The target is an EthD domain-containing protein from Hyphomicrobiales. Its binding site combines strands, a stretch of helix and neighbouring loops, and the binder is an antibody Fv.

Target sequence: MKAQYAKRIGFLTKREDMTKEHFVQHWRTVHAQLCKKIPGLKRYAINFIDRDVYPNAGYDGFSELWFESKEAHDASFSSPEGKTLLADLPNFTSTICGVIAYEERFIWPADDGLGSEARLDTGH

Starting design: VH: EVQLVESGGGLVQPGGSLRLSCAASGFTFSSHLMNWVRQAPGKGLEWVSWISGRGSRIYYADSVKGRFTISRDNAKNSLSLQMNSLRDEDTAVYYCARQWGRGALDYMDVWGQGTTVTVSS VL: DIQMTQSPSSVSASVGDRVTITCRASQGIDIFLAWYQQKPGKAPKFLIYAADKLQSGVPSRFSGSGSGTDFTLTISSLQPEDFATYYCLQKYGLSRTFGGGTKVEIK

Backbone model:
């Protein structure tokens, strides 16, 4: 099997002493901004799980980080920027775990600037 | 000042049950995730279970899942481990341990001295 | 589940020696690794968290390093009170896994 990208999927649980709203706000406005700075990151998305709808999901969200290889992922997370990113985790998460996945794309829209030209949430 | 004291250990036959307790003092018990960790004679440490500060999240090692139940009573500053369907391999010293904070990088910082469970005919 | 392979299982060393203990995780665990010391008949004592950060009160001769899958604990100049068994612990996700332990014996 040959994968084009190594994709890190990071599963997160919220700290017990935070509201859902504060968890989302910290992830979006602090953690994600740190994540955008790590070297070698090609694509990045975060996903919020509505635990009111899915109370047994076990996680409050997951991140998706694309690197060109597992080696690029490892170098990124051992970099100064990667260490800064990991150090922020206790500020809003009680647990984290991740996997490296190799996605197979069946229906994939062309990336013709939709992410860069789309209206983004700027609620800093 | 911060202290954890385990009790309830003893001798039990295979298939039997025991309930362990851990009395906590010197800190705000309900603010801390708590763990049970065991150590068989002459062996290494094995994590057993954790329970979050409010008791809303619980997790078990596969070796005890379905047989052991962790619980806490925050009004009494007490952690418990109900052990059912005991097996010879459950023979160990059982420690309770406090996680110092709520975050993903916060580890077990304070341990009790342990209580001994012996499962034998 | 994440397996932690700790080596060596034991080491004999003299006072003043540099001792290095390793742990290898069966998958990447970023920096979610701690080190514990246990003396005979006692509960474990917390030494290092986040792979390389010393707990308050731990002598500076102890250090940790590593990330991902490979981690080390180093005692730069072994002292008589360092005779103990050392365990790594991973805390990646919901489970916890200790390494098998390394017994350090003073010659």

Every structure and binding outcome described here is a computational prediction, and none is measured. Numbering is sequential along each chain. Binder residues are marked heavy-chain or light-chain, and unmarked numbered residues belong to the target. Each candidate is built on and compared with the working design, the best so far.

## Candidate 1

Heavy-chain Gly55 in CDR-H2 grazes Glu16, while light-chain Tyr92 in CDR-L3 lies against Cys97 and Gly98, hydrogen-bonding to Arg8 and the Gly98 backbone. What does heavy-chain G55R + light-chain Y92T do?

It is predicted to weaken binding greatly, leaving no reliable pose. Threonine may fall short of the strands, or arginine may crowd its loop.

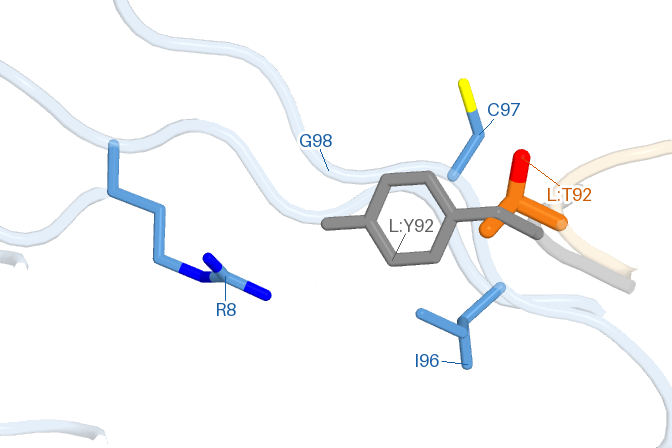
Light-chain Y92T near Arg8, Cys97 and Gly98, with the old side chain gray, the new one orange and target residues blue. The close-ups each come from a single predicted structure, whose polar contacts are dashed; a bond that most other predictions lack is treated as absent in the text.

## Candidate 2

Heavy-chain Leu105 in CDR-H3 rests on Pro90 of the target helix. How does L105V fare?

Predicted binding weakens sharply, and the antibody cannot be placed confidently. Valine, shorter and branched near the backbone, probably fits the proline ring less well.

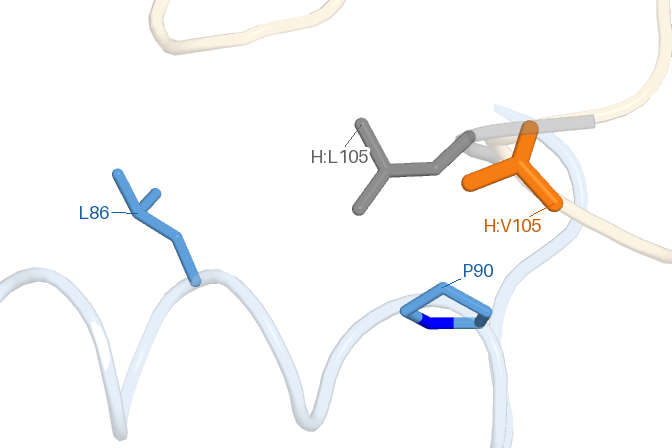
Heavy-chain L105V near Leu86 and Pro90.

## Candidate 3

In CDR-H3, heavy-chain Ala104 touches Thr95 and shares a backbone hydrogen bond with Thr93, while heavy-chain Asp106 has no lasting target contact. What follows from A104V + D106S?

The pair is predicted to strengthen binding greatly and enters the working design. Valine keeps the backbone bond and nestles against Leu89, Pro90, Ser94 and Thr95, plausibly filling space between helix and strand. Serine finds no steady partner but may contribute indirectly.

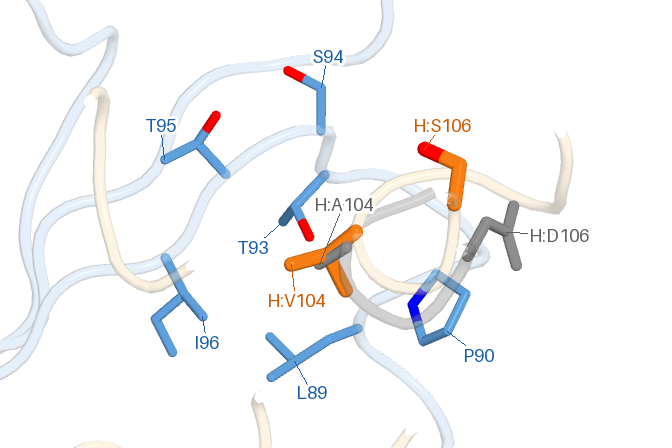
Heavy-chain A104V + D106S near Leu89, Pro90 and Thr93 to Ile96.

## Candidate 4

Heavy-chain Ser56 in CDR-H2 hydrogen-bonds to Glu16, and heavy-chain Leu105 meets Pro90. What about S56N + L105P?

Binding is predicted to weaken greatly, with no dependable pose. Proline could distort CDR-H3, and asparagine could misalign the bond to Glu16.

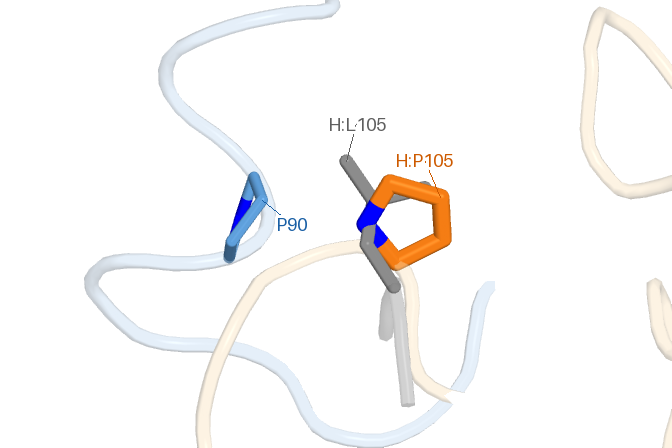
Heavy-chain L105P near Pro90, overlaid on the earlier pose.

## Candidate 5

Heavy-chain Arg102 in CDR-H3 touches Pro90 and hydrogen-bonds to Asn91, close to the similarly charged Arg15. Light-chain Phe32 in CDR-L1 contacts Leu89 and Ile96. How does heavy-chain R102M + light-chain F32M compare?

Modelled binding is far weaker and the placement uncertain. Methionine offers neither arginine's hydrogen-bond donors nor phenylalanine's flat ring, and either loss could matter.

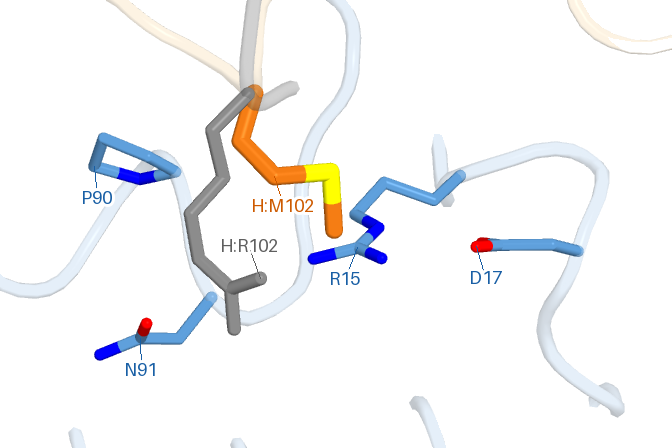
Heavy-chain R102M near Arg15, Pro90 and Asn91, overlaid on the earlier pose.

## Candidate 6

Heavy-chain Arg57 in CDR-H2 touches Thr13, hydrogen-bonds to the Gly58 backbone and forms a salt bridge with Asp60, with positive Arg51 nearby. What happens with R57Y?

The swap is predicted to weaken binding severely, and no clear pose emerges. Losing the salt bridge may outweigh any relief from repulsion.

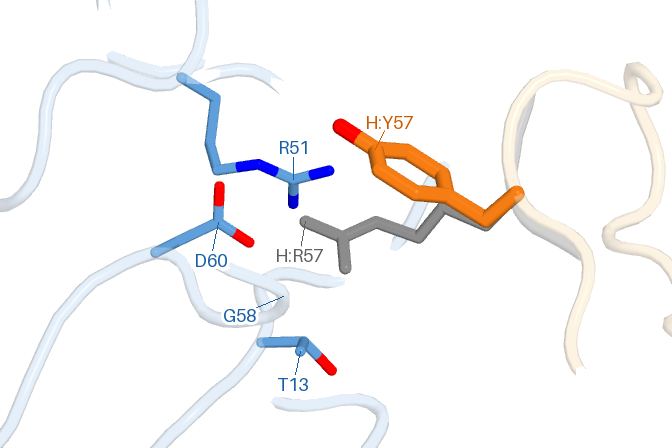
Heavy-chain R57Y near Thr13, Arg51, Gly58 and Asp60, overlaid on the earlier pose.

## Candidate 7

Heavy-chain Arg102 still meets Pro90 and Asn91 beside Arg15. What does the neutral, polar side chain of R102Q bring?

Predicted binding weakens greatly. The antibody shifts, and glutamine lies against Asp17. Arginine's reach to the helix seems worth the nearby like charge.

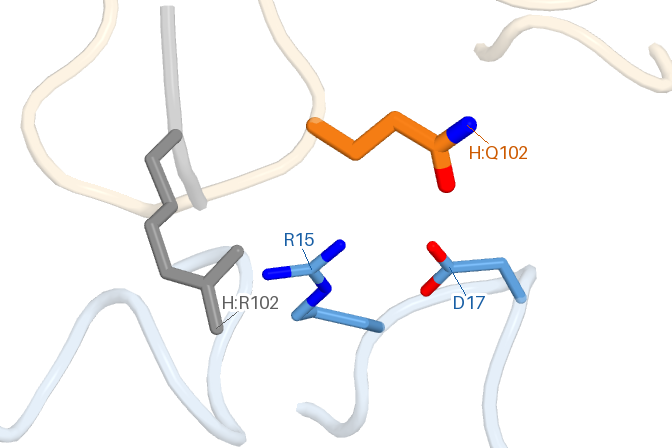
Heavy-chain R102Q near Arg15 and Asp17, with the old binder overlaid on the new pose.

## Candidate 8

Heavy-chain Arg102 contacts Pro90 and Asn91, while heavy-chain Val104 touches Leu89, Pro90, Ser94 and Thr95. Where does R102Q + V104A lead?

It is predicted to weaken binding. Glutamine lies against Arg15 and Asp17, and alanine keeps only the backbone bond to Thr93, so lost helix contacts are a likely cause. The contacts do not explain why the pair costs less than R102Q alone.

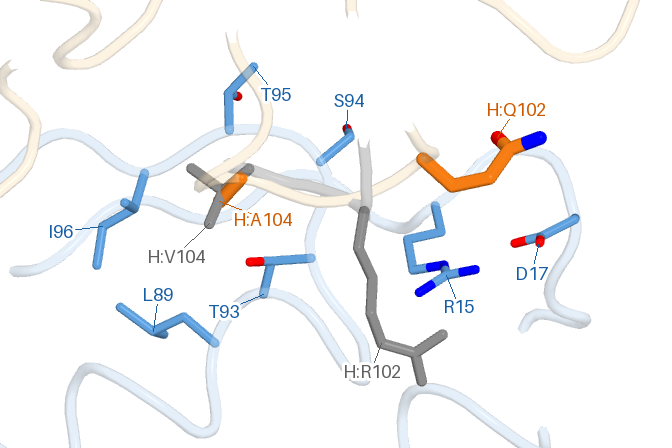
Heavy-chain R102Q + V104A near Arg15, Asp17, Leu89 and Thr93 to Ile96.

## Candidate 9

Heavy-chain Gln99 in CDR-H3 has no steady target partner, and light-chain Leu94 in CDR-L3 leans on Tyr59. What comes of heavy-chain Q99N + light-chain L94K?

Predicted binding strengthens, and both swaps join the working design. Lysine still touches Tyr59 and adds a hydrogen bond to the Gly58 backbone, while asparagine makes no lasting contact. Heavy-chain Arg57 leaves Thr13, Arg51 and Asp60 for Glu16 and the backbone of positive Lys14. The new lysine's nonpolar stem and polar tip may suit this loop, though neither swap is tested alone.

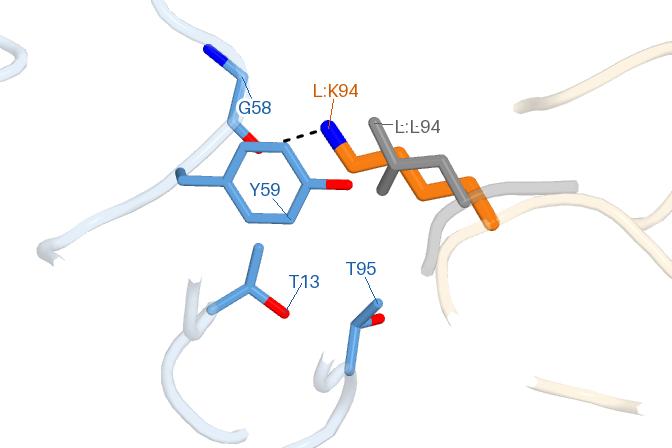
Light-chain L94K near Thr13, Gly58, Tyr59 and Thr95.

## Candidate 10

Heavy-chain Leu105 remains against Pro90. How does the target respond to L105M?

This swap is predicted to strengthen binding and is carried forward. Methionine touches the same Pro90, so no new partner explains the gain. Its flexible, unbranched chain may simply follow the ring more closely.

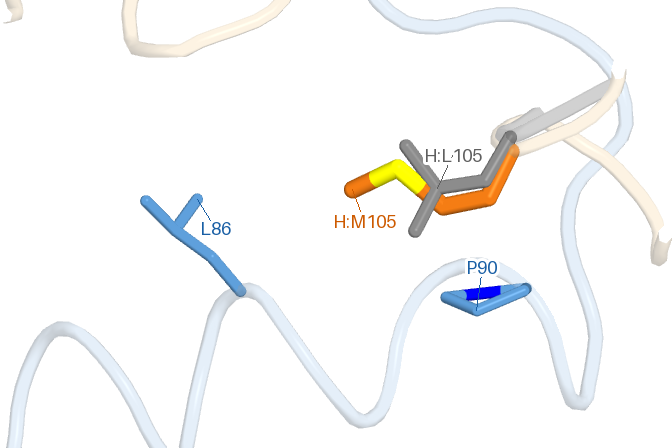
Heavy-chain L105M near Leu86 and Pro90.

## Candidate 11

Heavy-chain Val104 spans Leu89, Pro90, Ser94 and Thr95, and light-chain Ile31 in CDR-L1 touches Leu86. What is the effect of heavy-chain V104A + light-chain I31F?

Binding is expected to weaken. Alanine retains the Thr93 backbone bond but packs only against Ser94, while phenylalanine stays on Leu86. Light-chain Gln27 gains a hydrogen bond to the Gly98 backbone and light-chain Asp30 touches Leu86, apparently too little to replace valine's packing.

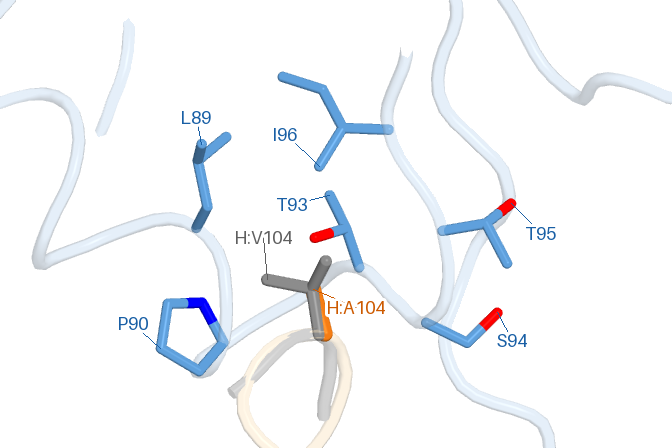
Heavy-chain V104A near Leu89, Pro90 and Thr93 to Ile96.

## Candidate 12

Heavy-chain Arg54 in CDR-H2 lies along Glu16, hydrogen-bonding through both backbone and side chain, and light-chain Phe32 touches Ile96. How does heavy-chain R54Y + light-chain F32Y turn out?

The prediction is much weaker binding, without a trustworthy pose. The first tyrosine may disrupt the hold on Glu16, and the second may push a hydroxyl into nonpolar surroundings.

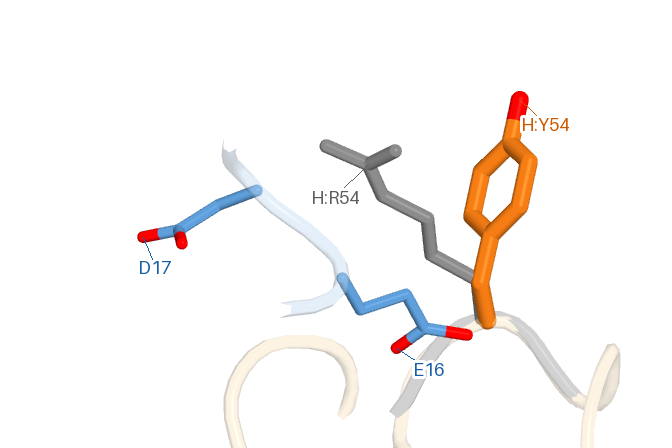
Heavy-chain R54Y near Glu16 and Asp17, overlaid on the earlier pose.

## Candidate 13

Heavy-chain Ser56 hydrogen-bonds to Glu16, while heavy-chain Gly103 in CDR-H3 just brushes Arg15, Pro90, Thr93 and Ser94. What does S56M + G103D change?

It is predicted to weaken binding greatly, leaving the pose unresolved. Methionine lacks serine's hydroxyl, and aspartate may force bulk and charge into a narrow gap.

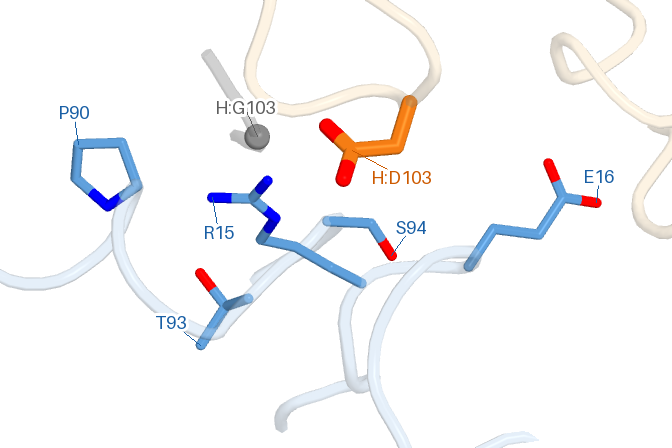
Heavy-chain G103D near Arg15, Pro90, Thr93 and Ser94, overlaid on the earlier pose.

## Candidate 14

Heavy-chain Arg54 holds Glu16 through packing and hydrogen bonds. What happens with R54L?

Computed binding weakens sharply. Leucine preserves the packing and the bond from its own backbone, and heavy-chain Val104 gains contact with Ile96. However, the side-chain hydrogen bond to the Glu16 backbone disappears, suggesting that arginine's polar tip matters.

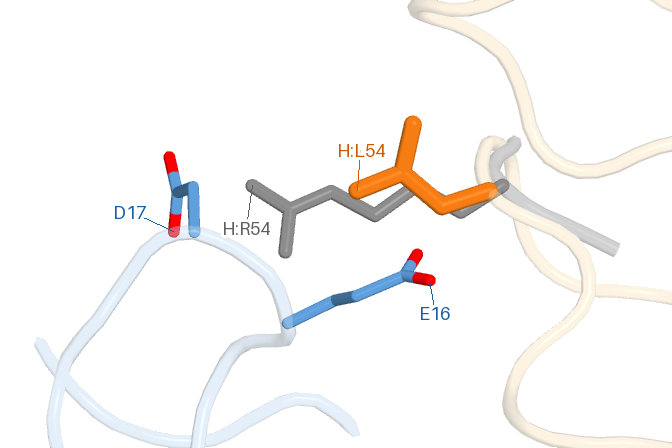
Heavy-chain R54L near Glu16 and Asp17.

## Candidate 15

Heavy-chain Gly103 skims Arg15, Pro90, Thr93 and Ser94, and heavy-chain Val104 sits between helix and strand. How does G103S + V104A fare?

Binding is predicted to weaken greatly. Serine touches Pro90 and hydrogen-bonds to the Thr93 and Ser94 backbones, while alanine loses valine's packing and moves its backbone bond to Ser94. Other heavy-chain contacts form with Thr95 and Asp17, but heavy-chain Arg57 loses Glu16 and Ser94, and heavy-chain Arg102 leaves Pro90. The new bonds seem to come at the expense of the wider fit.

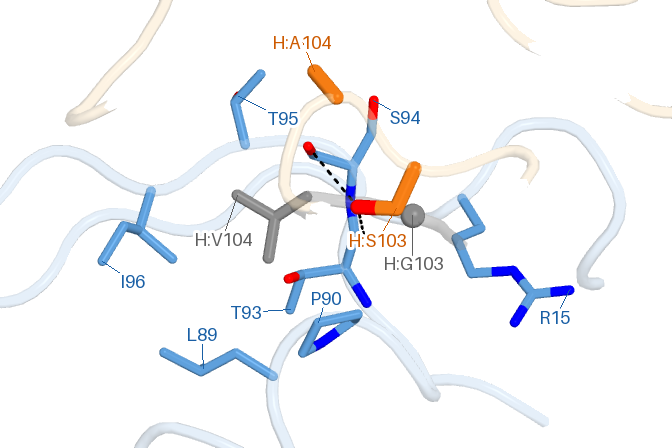
Heavy-chain G103S + V104A near Arg15, Pro90 and Thr93 to Ile96.

## Candidate 16

Heavy-chain Met105 covers Pro90. What does M105V do in this setting?

Predicted binding weakens, although valine still reaches Pro90 and light-chain Tyr92 regains its hydrogen bond to Arg8. Again, a short, branched side chain probably fits less snugly.

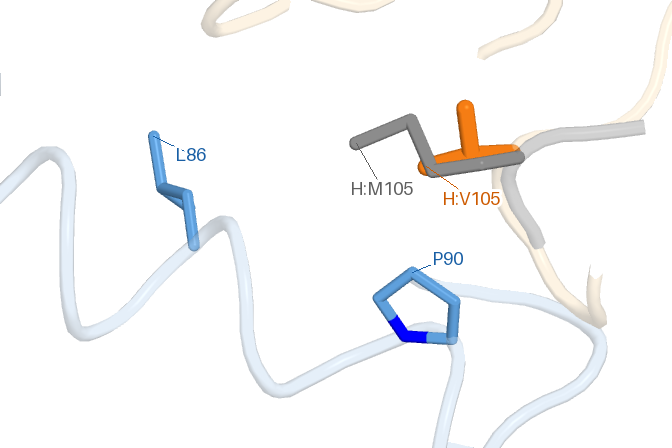
Heavy-chain M105V near Leu86 and Pro90.

## Candidate 17

Heavy-chain Arg57 now touches Glu16 and hydrogen-bonds to Ser94 and the backbone of like-charged Lys14. With these partners, what does R57Y do?

It is predicted to weaken binding greatly, with no credible placement. Tyrosine fares poorly in both settings, which suggests that a rigid, neutral ring cannot replace arginine's flexible reach and polar contacts.

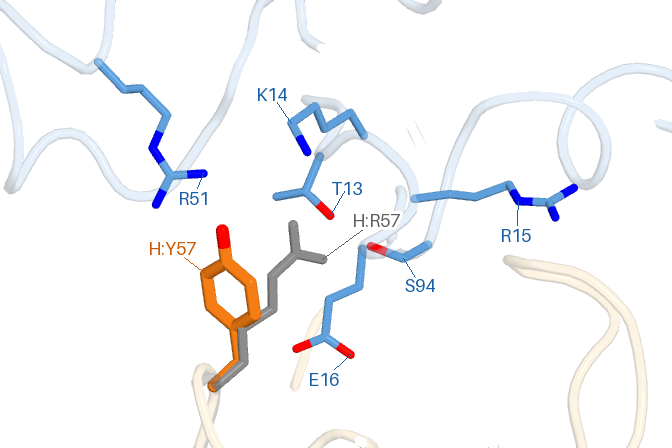
Heavy-chain R57Y near Lys14, Glu16 and Ser94, overlaid on the earlier pose.

## What the target favors

Candidate 10 is the best design overall, carrying heavy-chain Q99N + A104V + L105M + D106S and light-chain L94K. It is predicted to bind far more strongly than the start, through a confidently modelled interface.

Final design: VH: EVQLVESGGGLVQPGGSLRLSCAASGFTFSSHLMNWVRQAPGKGLEWVSWISGRGSRIYYADSVKGRFTISRDNAKNSLSLQMNSLRDEDTAVYYCARNWGRGVMSYMDVWGQGTTVTVSS VL: DIQMTQSPSSVSASVGDRVTITCRASQGIDIFLAWYQQKPGKAPKFLIYAADKLQSGVPSRFSGSGSGTDFTLTISSLQPEDFATYYCLQKYGKSRTFGGGTKVEIK

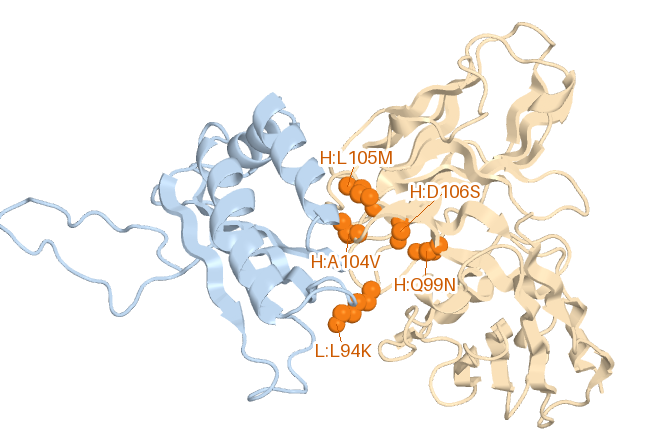
The final complex, with the target pale blue, the binder pale orange and side chains that differ from the start as orange spheres.

Around the target's Glu16 loop, the predictions favor hydrogen-bond donors: heavy-chain Ser52, Arg54, Ser56 and Arg57, together with the heavy-chain Gly53 backbone. At the helix and adjoining strand, they favor heavy-chain Arg102 reaching Asn91, heavy-chain Val104 filling the space beside Leu89 and Thr95, and flexible, nonpolar heavy-chain Met105 on Pro90.

Light-chain Asp30 supplies a negative charge for Arg8, while light-chain Ile31, Phe32 and Tyr92 provide nonpolar or aromatic surfaces for Leu86 and the Ile96 strand. Light-chain Gly93 bonds to that strand's backbone, and light-chain Lys94 reaches Gly58 and Tyr59. These preferences are less certain, since no light-chain swap is tested alone.

On the heavy chain, the predictions argue against replacing the interface arginines, even near like charges, and against valine at position 105. Paired swaps also caution against shrinking heavy-chain Val104, enlarging heavy-chain Gly103 or removing the hydroxyl of heavy-chain Ser56.